The target is the lipoyl-binding domain-containing protein from Hymenolepididae.

Target sequence: MFAKALRLFAVAPKVSSLLIHTNARVMCPIIIKMPSLSPTMNEGEITKWYKTEGEEICSGDLLCQVKTDKAEIDLDTEDEGILAKIIKPEHSINKVNAPIGLIATEDEEWEDIQKNWEAHVPKLD

Starting minibinder: SLFRLVIRLYIRLKLIYRRAMRSRGRREFRRNYREFKFWHKLAVRELKILGRDPRYAEEYRRIMEEMRRLQIEVFRRFRRMFRHQ

This is the structural model for those sequences.
Amino acid sequence: MFAKALRLFAVAPKVSSLLIHTNARVMCPIIIKMPSLSPTMNEGEITKWYKTEGEEICSGDLLCQVKTDKAEIDLDTEDEGILAKIIKPEHSINKVNAPIGLIATEDEEWEDIQKNWEAHVPKLD
Amino acid sequence: SLFRLVIRLYIRLKLIYRRAMRSRGRREFRRNYREFKFWHKLAVRELKILGRDPRYAEEYRRIMEEMRRLQIEVFRRFRRMFRHQ
């Protein structure tokens, strides 16, 4: 066993080329999804958006109002950023978890996300 | 008390804000900005709980407005520092 002969190599920290390459920046806007308001709810109506595209969003801000057959509630966010895209407009009826909007983070160009918004949303058939 | 906790979080957040705005470079600012985001999110959560009590409605409104202004200012500064031309 010749492990002692390689003591210099065993102590040296290594960073693989794959780890270096995985530091590359990828745009991942935050997807606003239709909330689940009850166990029997399958869909809801967006009655009002409180924000417009390009508007700054702070943690705690209200985003939109959602109406079901049982309630109207305000959807807030814990995230900060810029509202890049309203995917589902006022008065649209959307299934629970459907993407309804996109928030660009501080590291992202919201106009690029707005222009190419489909690339950031899973396709639903 | 919850009110005293909220006031402590708000004071801490203001101190972090000042440190972030006095940062001497991009690396120092990004570090302080991440700390600001963490404490701001926590402060907002506790403030919203406090605001459920109508006795604190005015404090809720004032503190929320002030914390919102601080977040907007650090967010805008981040974008100006790190924006590509």

All structures and outcomes here reflect how a prediction model sees the interface, and none was measured in a lab.

Round 1 tries R68Y in the binder's third helix, where Arg68 lies against target Cys58 and forms a salt bridge with Asp61, close to the like-charged Lys51. The change is predicted to be very harmful. The variant cannot be placed reliably on the target, which suggests that the pairing with Asp61 is worth more than any relief from repulsion by Lys51.

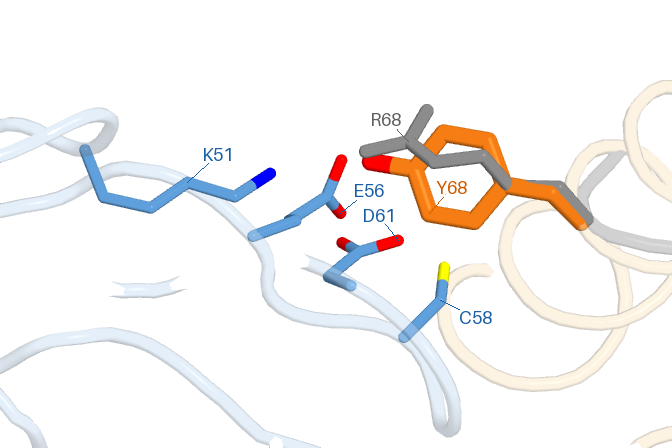
R68Y laid onto the earlier pose, with the old side chain gray, the new one orange, and target Lys51, Glu56, Cys58 and Asp61 blue. Here and below, any dashes link polar atoms that lie close in one sampled model; only those that persist from model to model count as bonds in the text.

Round 2 makes R83K in the binder's terminal loop, where Arg83 pairs with target Glu109. This is predicted to be harmless but no help, so it is not kept. Lys83 finds no lasting partner, and binder Arg79 leaves target Ile82. Neither lost contact seems essential.

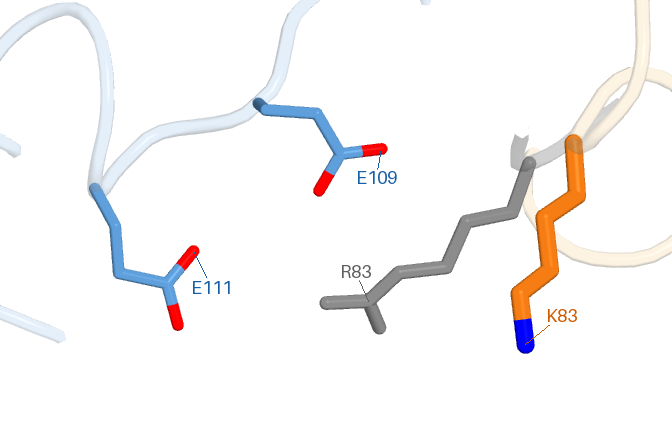
R83K beside target Glu109 and Glu111.

In round 3, R76L replaces a helix 3 arginine that rests on Glu56, in a target strand, and forms a salt bridge with it. The variant is predicted to bind far more weakly. No trustworthy pose emerges, probably because leucine offers the carboxylate neither a charge nor a hydrogen bond.

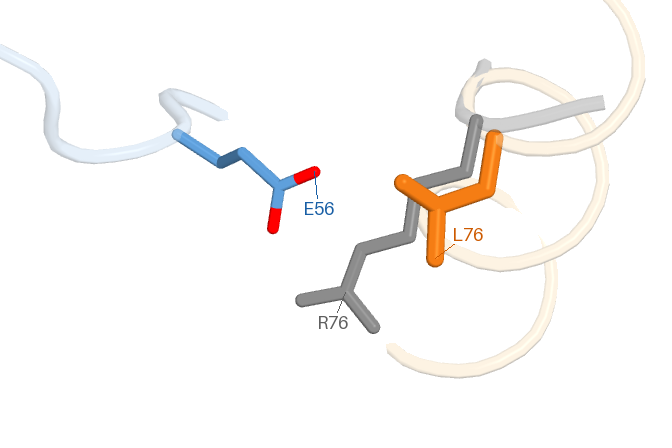
R76L laid onto the earlier pose, next to target Glu56.

Round 4 tests I72V on helix 3, where Ile72 sits against target Cys58. The change is predicted to be harmful. Val72 only grazes target Glu56 and Cys58, so a side chain one carbon smaller seems too short to fill this space.

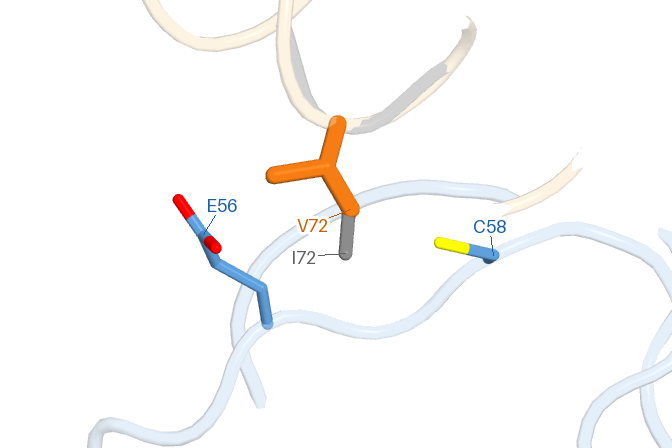
I72V near target Glu56 and Cys58, with the old binder laid onto the new pose.

Round 5 brings R68T, again replacing the arginine that meets target Cys58 and Asp61. Much weaker binding is predicted, and the starting design remains the running best. As with tyrosine, the binder has no dependable placement. A large and a small neutral residue fare alike, pointing to a need for arginine's charge and reach.

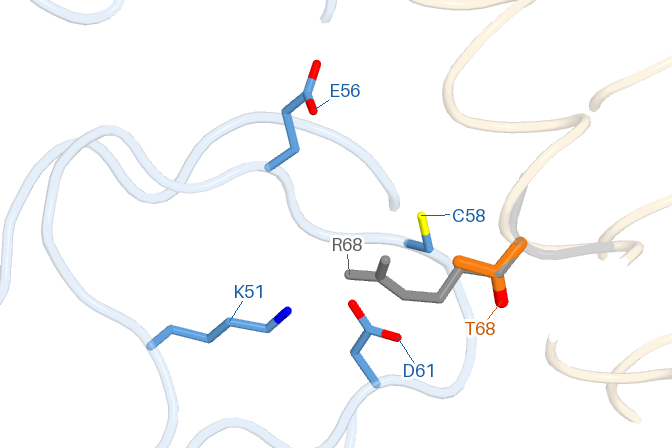
R68T laid onto the earlier pose, among target Lys51, Glu56, Cys58 and Asp61.

Round 6 makes F78Y on helix 3, whose Phe78 lies against the target loop residues Glu106 and Asp107. The change is predicted to be helpful, and the variant becomes the running best. Tyr78 keeps the ring's packing and adds a hydrogen bond to Asp107. The likely gain is the hydroxyl, a good donor to an acidic group.

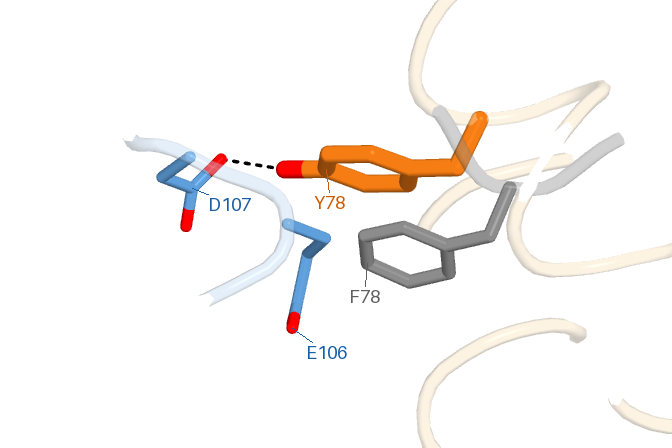
F78Y with target Glu106 and Asp107.

Round 7 combines L5M/Q71L/Y78K/R83E. Binder Leu5, in helix 1, has no regular partner, while Gln71, in helix 3, touches target Cys58 and Glu80 and hydrogen bonds to the Ser59 backbone. Tyr78 engages target Glu106 and Asp107, and Arg83 pairs with target Glu109. Together the changes are predicted to be very harmful and are dropped. With the pose uncertain, none can be singled out, though a glutamate facing Glu109 plausibly turns attraction into repulsion.

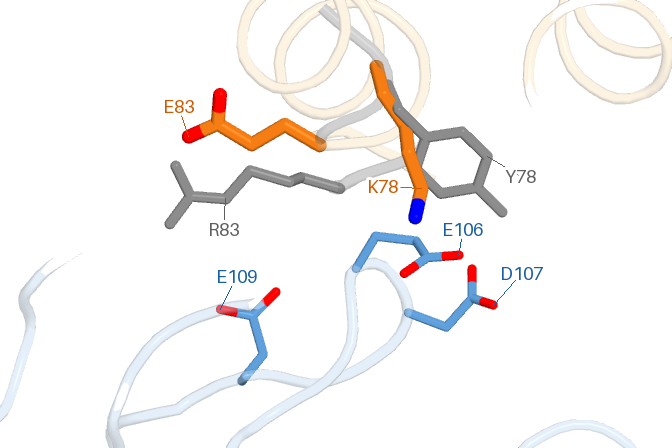
Y78K/R83E laid onto the earlier pose, by target Glu106, Asp107 and Glu109.

Round 8 tries L5R/Q71F/I72R/Y78R. Binder Leu5 is free of the target, Gln71 meets its Cys58, Ser59 and Glu80, Ile72 its Cys58, and Tyr78 its Glu106 and Asp107. Predicted binding is about the same, so the running best stands. In a shifted pose, Phe71 lies on Cys58 and Glu80, Arg72 pairs with target Glu56 but nears Lys51, and Arg78 pairs with Asp107. The salt bridge to Glu80 passes from binder Lys37 to Lys41. Gains and losses may cancel.

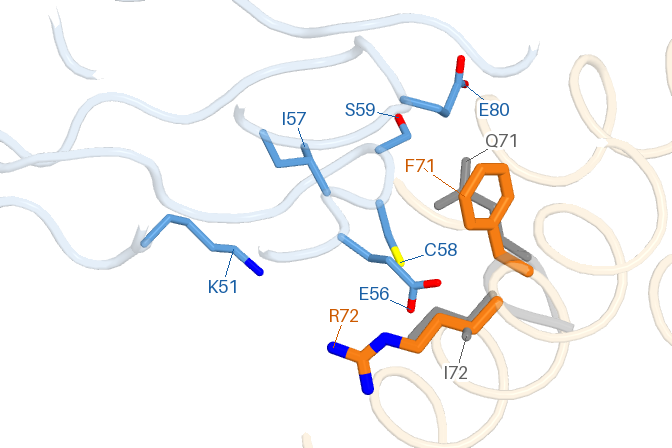
Q71F/I72R amid target Lys51, Glu56, Ile57, Cys58, Ser59 and Glu80.

Round 9 takes Q71F alone, replacing the glutamine that touches target Cys58 and Glu80 and bonds to the Ser59 backbone. This variant is predicted to bind more tightly, and Q71F joins F78Y in the running best. Phe71 gives up the hydrogen bond but keeps the packing, and its broad ring probably covers the cysteine and the glutamate's carbon chain better. Binder Lys41 gains a salt bridge to Glu80 and Phe75 reaches target Glu56, while binder Lys37 and Arg76 lose some packing.

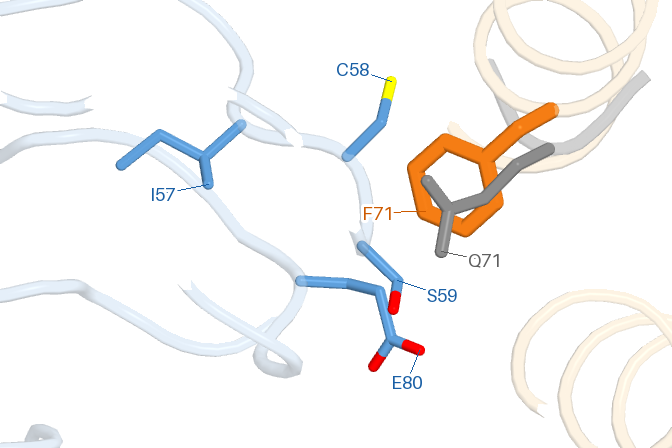
Q71F with target Ile57, Cys58, Ser59 and Glu80.

In round 10, I72L alters the isoleucine resting on target Cys58. The swap is predicted to be harmless, with no gain to carry forward. Leu72 leans on target Glu56 instead, and binder Arg76 packs there again. Set beside the valine result, this suggests that adequate size matters more here than branching.

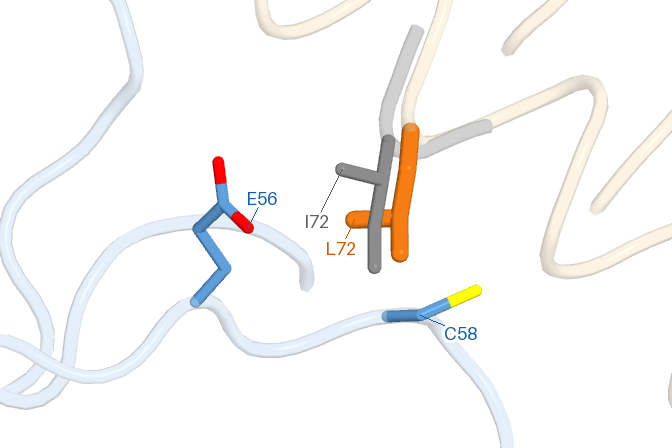
I72L near target Glu56 and Cys58.

Round 11 combines L15R/R34E/E59D/F71M. Binder Leu15, Arg34 and Glu59, in helices 1, 2 and 3 respectively, make no consistent contact, while Phe71 covers target Cys58 and Glu80. The set is predicted to be very harmful and is discarded. The binder moves, and although Met71 keeps the same partners, Glu34 sits near target Glu106. Binder Lys41 loses its salt bridge, and Ile72 and Phe75 lose packing. Repulsion between the glutamates and loss of the ring could both contribute.

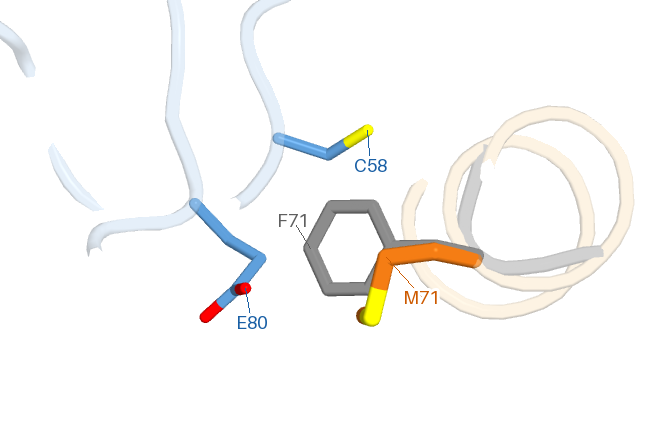
F71M by target Cys58 and Glu80, with the old binder laid onto the new pose.

Round 12 makes L70M at a helix 3 position that does not engage the target. Predicted binding is essentially unchanged, and leucine stays. Met70 finds no partner either, which presumably explains the indifference.

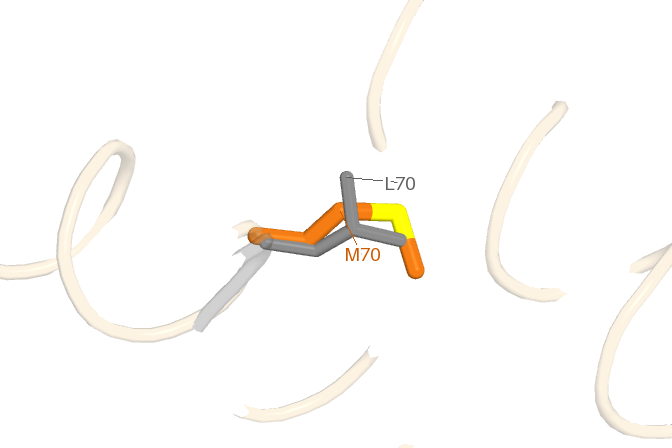
L70M, with no target residue near enough to draw.

Round 13 tests K37L/K48E/R79K/R83Y. On helix 2, Lys37 pairs with target Glu106, while Lys48 pairs with target Asp76 and hydrogen bonds to the Gly60 backbone. On helix 3, Arg79 touches target Ile82 and Glu106 and bonds to the Glu108 backbone, and beyond it Arg83 pairs with target Glu109. The variant is predicted to bind far more weakly and is set aside. It has no credible pose. Removing so much positive charge, and putting an acid opposite Asp76, probably suits this acidic surface poorly.

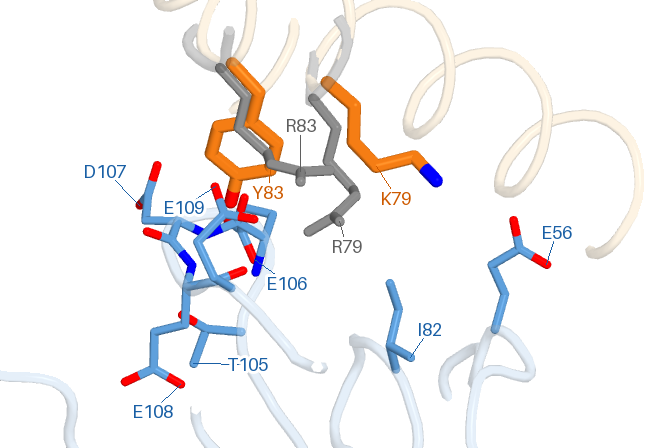
R79K/R83Y laid onto the earlier pose, with target residues including Ile82, Glu106, Glu108 and Glu109.

Round 14 tries F3Y/R34F/K41R/E65P. Binder Lys41, in helix 2, rests on target Glu80 and pairs with its charge, whereas Phe3, Arg34 and Glu65, in helices 1, 2 and 3, have no settled partners. The combination is predicted to be helpful and is carried forward whole. In the shifted pose, Arg41 forms salt bridges with target Asp79 and Glu80 and hydrogen bonds to the Glu78 backbone. Phe34 lies on target Glu106, to which binder Tyr33 gains a hydrogen bond, while Tyr3 and Pro65 stay unengaged. Arginine's broad charged tip and the new ring are plausible contributors, but no change is isolated.

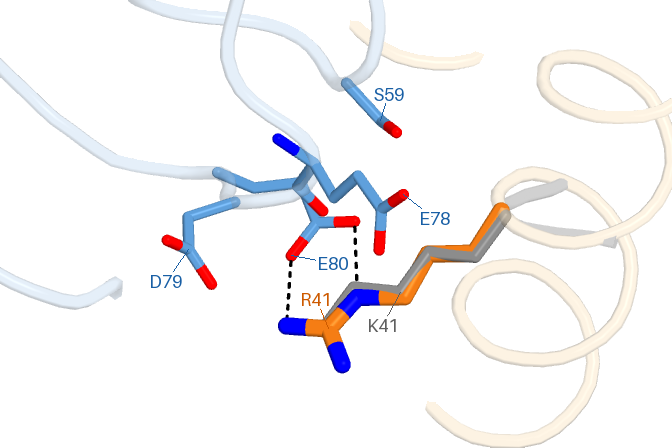
K41R with target Ser59, Glu78, Asp79 and Glu80, the old binder laid onto the new pose.

Round 15 makes K37R, where Lys37 now lies against target Glu80 and forms salt bridges with it and Glu106. The change is predicted to be harmless, and the running best keeps its lysine. The pose adjusts, with Arg37 still touching Glu80 but pairing only with Glu106, and binder Arg41 parting from target Asp79. Retaining a long cation appears sufficient.

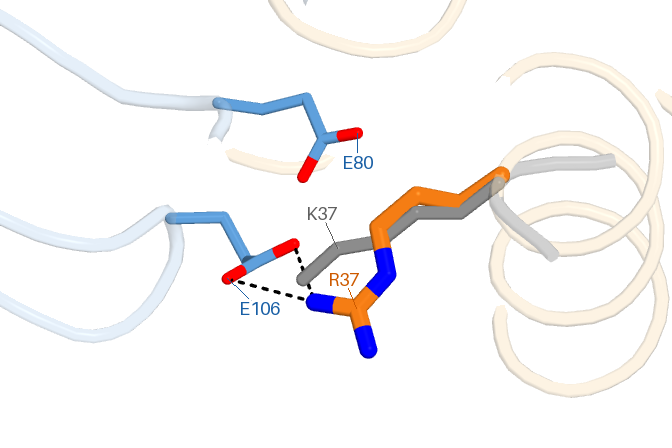
K37R with target Glu80 and Glu106.

Round 16 puts K37H at the same lysine between target Glu80 and Glu106. Weaker binding is predicted, and the change is not kept. His37 hydrogen bonds to Glu80 but forms no salt bridge, and as the binder shifts, its Arg41 loses the bridges to target Asp79 and Glu80. New contacts from binder His40 and Val44 apparently cannot make up for a shorter, mostly uncharged side chain.

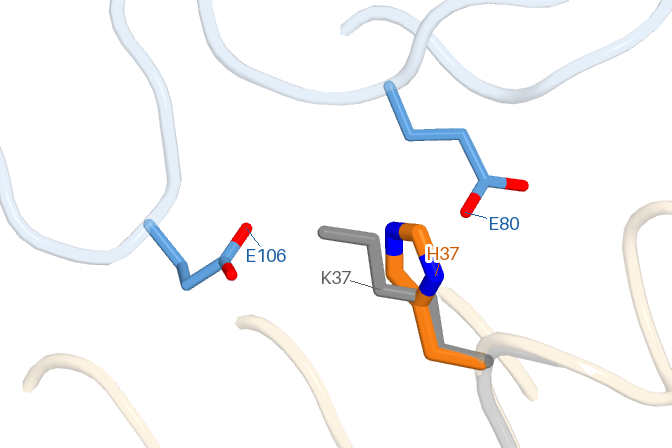
K37H near target Glu80 and Glu106, with the old binder laid onto the new pose.

Round 17 combines K37R/F38D/R76L/Y78A. Lys37 bridges target Glu80 and Glu106, and its helix 2 neighbor Phe38 rests on target Pro13. Arg76 pairs with target Glu56, and Tyr78 holds target Glu106 and Asp107. These changes are predicted to be very harmful, leaving the running best in place. The binder repositions, Asp38 has no stable contact, and Arg37, Leu76 and Ala78 touch the target without salt bridges or hydrogen bonds. R76L is a likely contributor given round 3, though the lost rings may matter too.

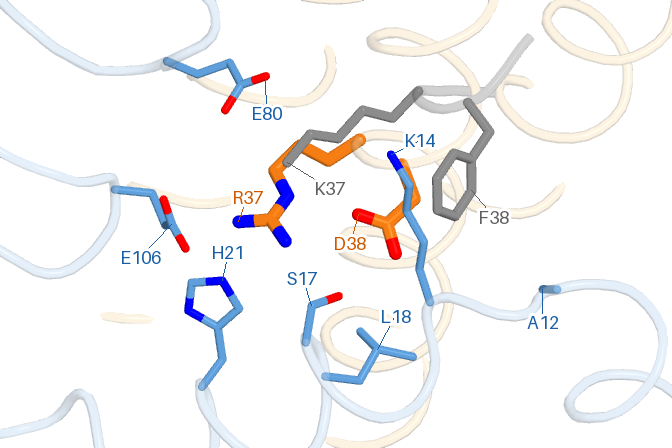
K37R/F38D with target Ala12, Lys14, Ser17, Leu18, His21, Glu80 and Glu106.

Round 18 tests L5K/Y33Q/F38V/R68H. Leu5 brushes target Ala5, Tyr33 on helix 2 lies against and hydrogen bonds to target Glu106, Phe38 meets target Pro13, and Arg68 engages target Cys58 and Asp61. The variant is predicted to bind much more weakly and is dropped. In an altered pose, Gln33 and His68 hydrogen bond to Glu106 and Asp61 respectively, but Lys5 and Val38 make no lasting contact. Binder Phe34 also leaves Glu106, and Lys37 leaves target Glu80. Losing the Asp61 salt bridge fits the earlier results at position 68, but its cost cannot be separated from that of the missing rings.

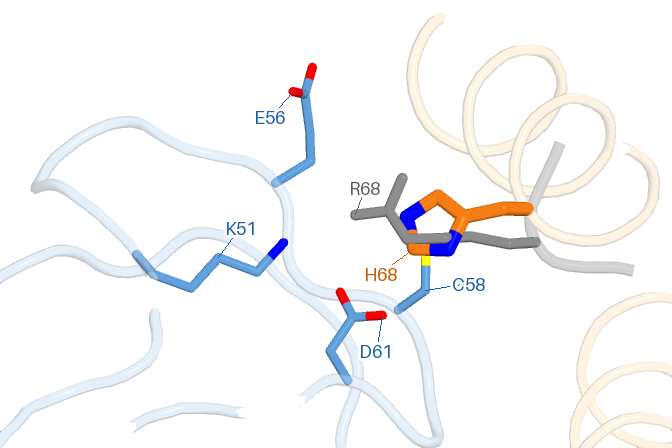
R68H among target Lys51, Glu56, Cys58 and Asp61.

The overall best is the round 14 design, which carries F3Y/R34F/K41R/E65P/Q71F/F78Y. It has a confidently modelled interface and is predicted to bind far more tightly than the starting design.

Final sequence: SLYRLVIRLYIRLKLIYRRAMRSRGRREFRRNYFEFKFWHRLAVRELKILGRDPRYAEEYRRIMPEMRRLFIEVFRRYRRMFRHQ

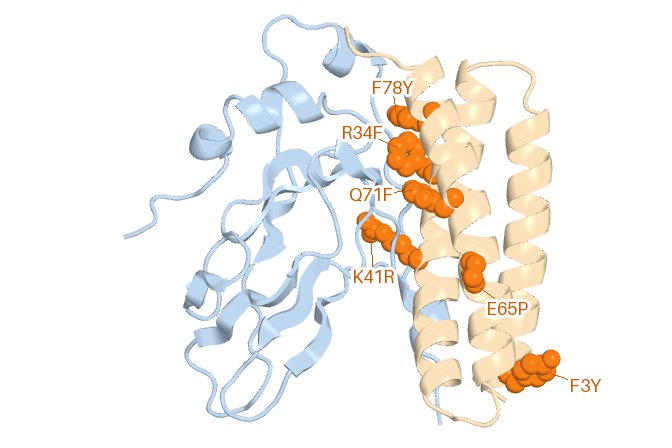
The whole final complex, with the target pale blue, the binder pale orange, and side chains that differ from the start as orange spheres.

Against this target, the predictions favor long, positively charged side chains interspersed with aromatic rings along binder helices 2 and 3. The clearest needs are Arg68 facing target Asp61 and Arg76 facing target Glu56. Position 37 takes lysine or arginine near target Glu80 and Glu106. Binder Arg41, at the target's Glu78 to Glu80 loop, and Lys48, at its Asp76, fit the same pattern, although they are tested only in combination.

Among the rings, single changes support phenylalanine at 71, over target Cys58 and Glu80, and tyrosine at 78, bonding to target Asp107. Binder Tyr33, Phe34, Phe38 and Phe75 add modelled packing whose individual worth is untested. Position 72 suits isoleucine or leucine, while positions 70 and 83 tolerate conservative swaps. The predictions argue against neutral replacements at 37, 68 and 76 and against shortening 72. Less directly, they also disfavor stripping away the interface rings or setting acids at 34, 48 or 83, opposite the target's own carboxylates.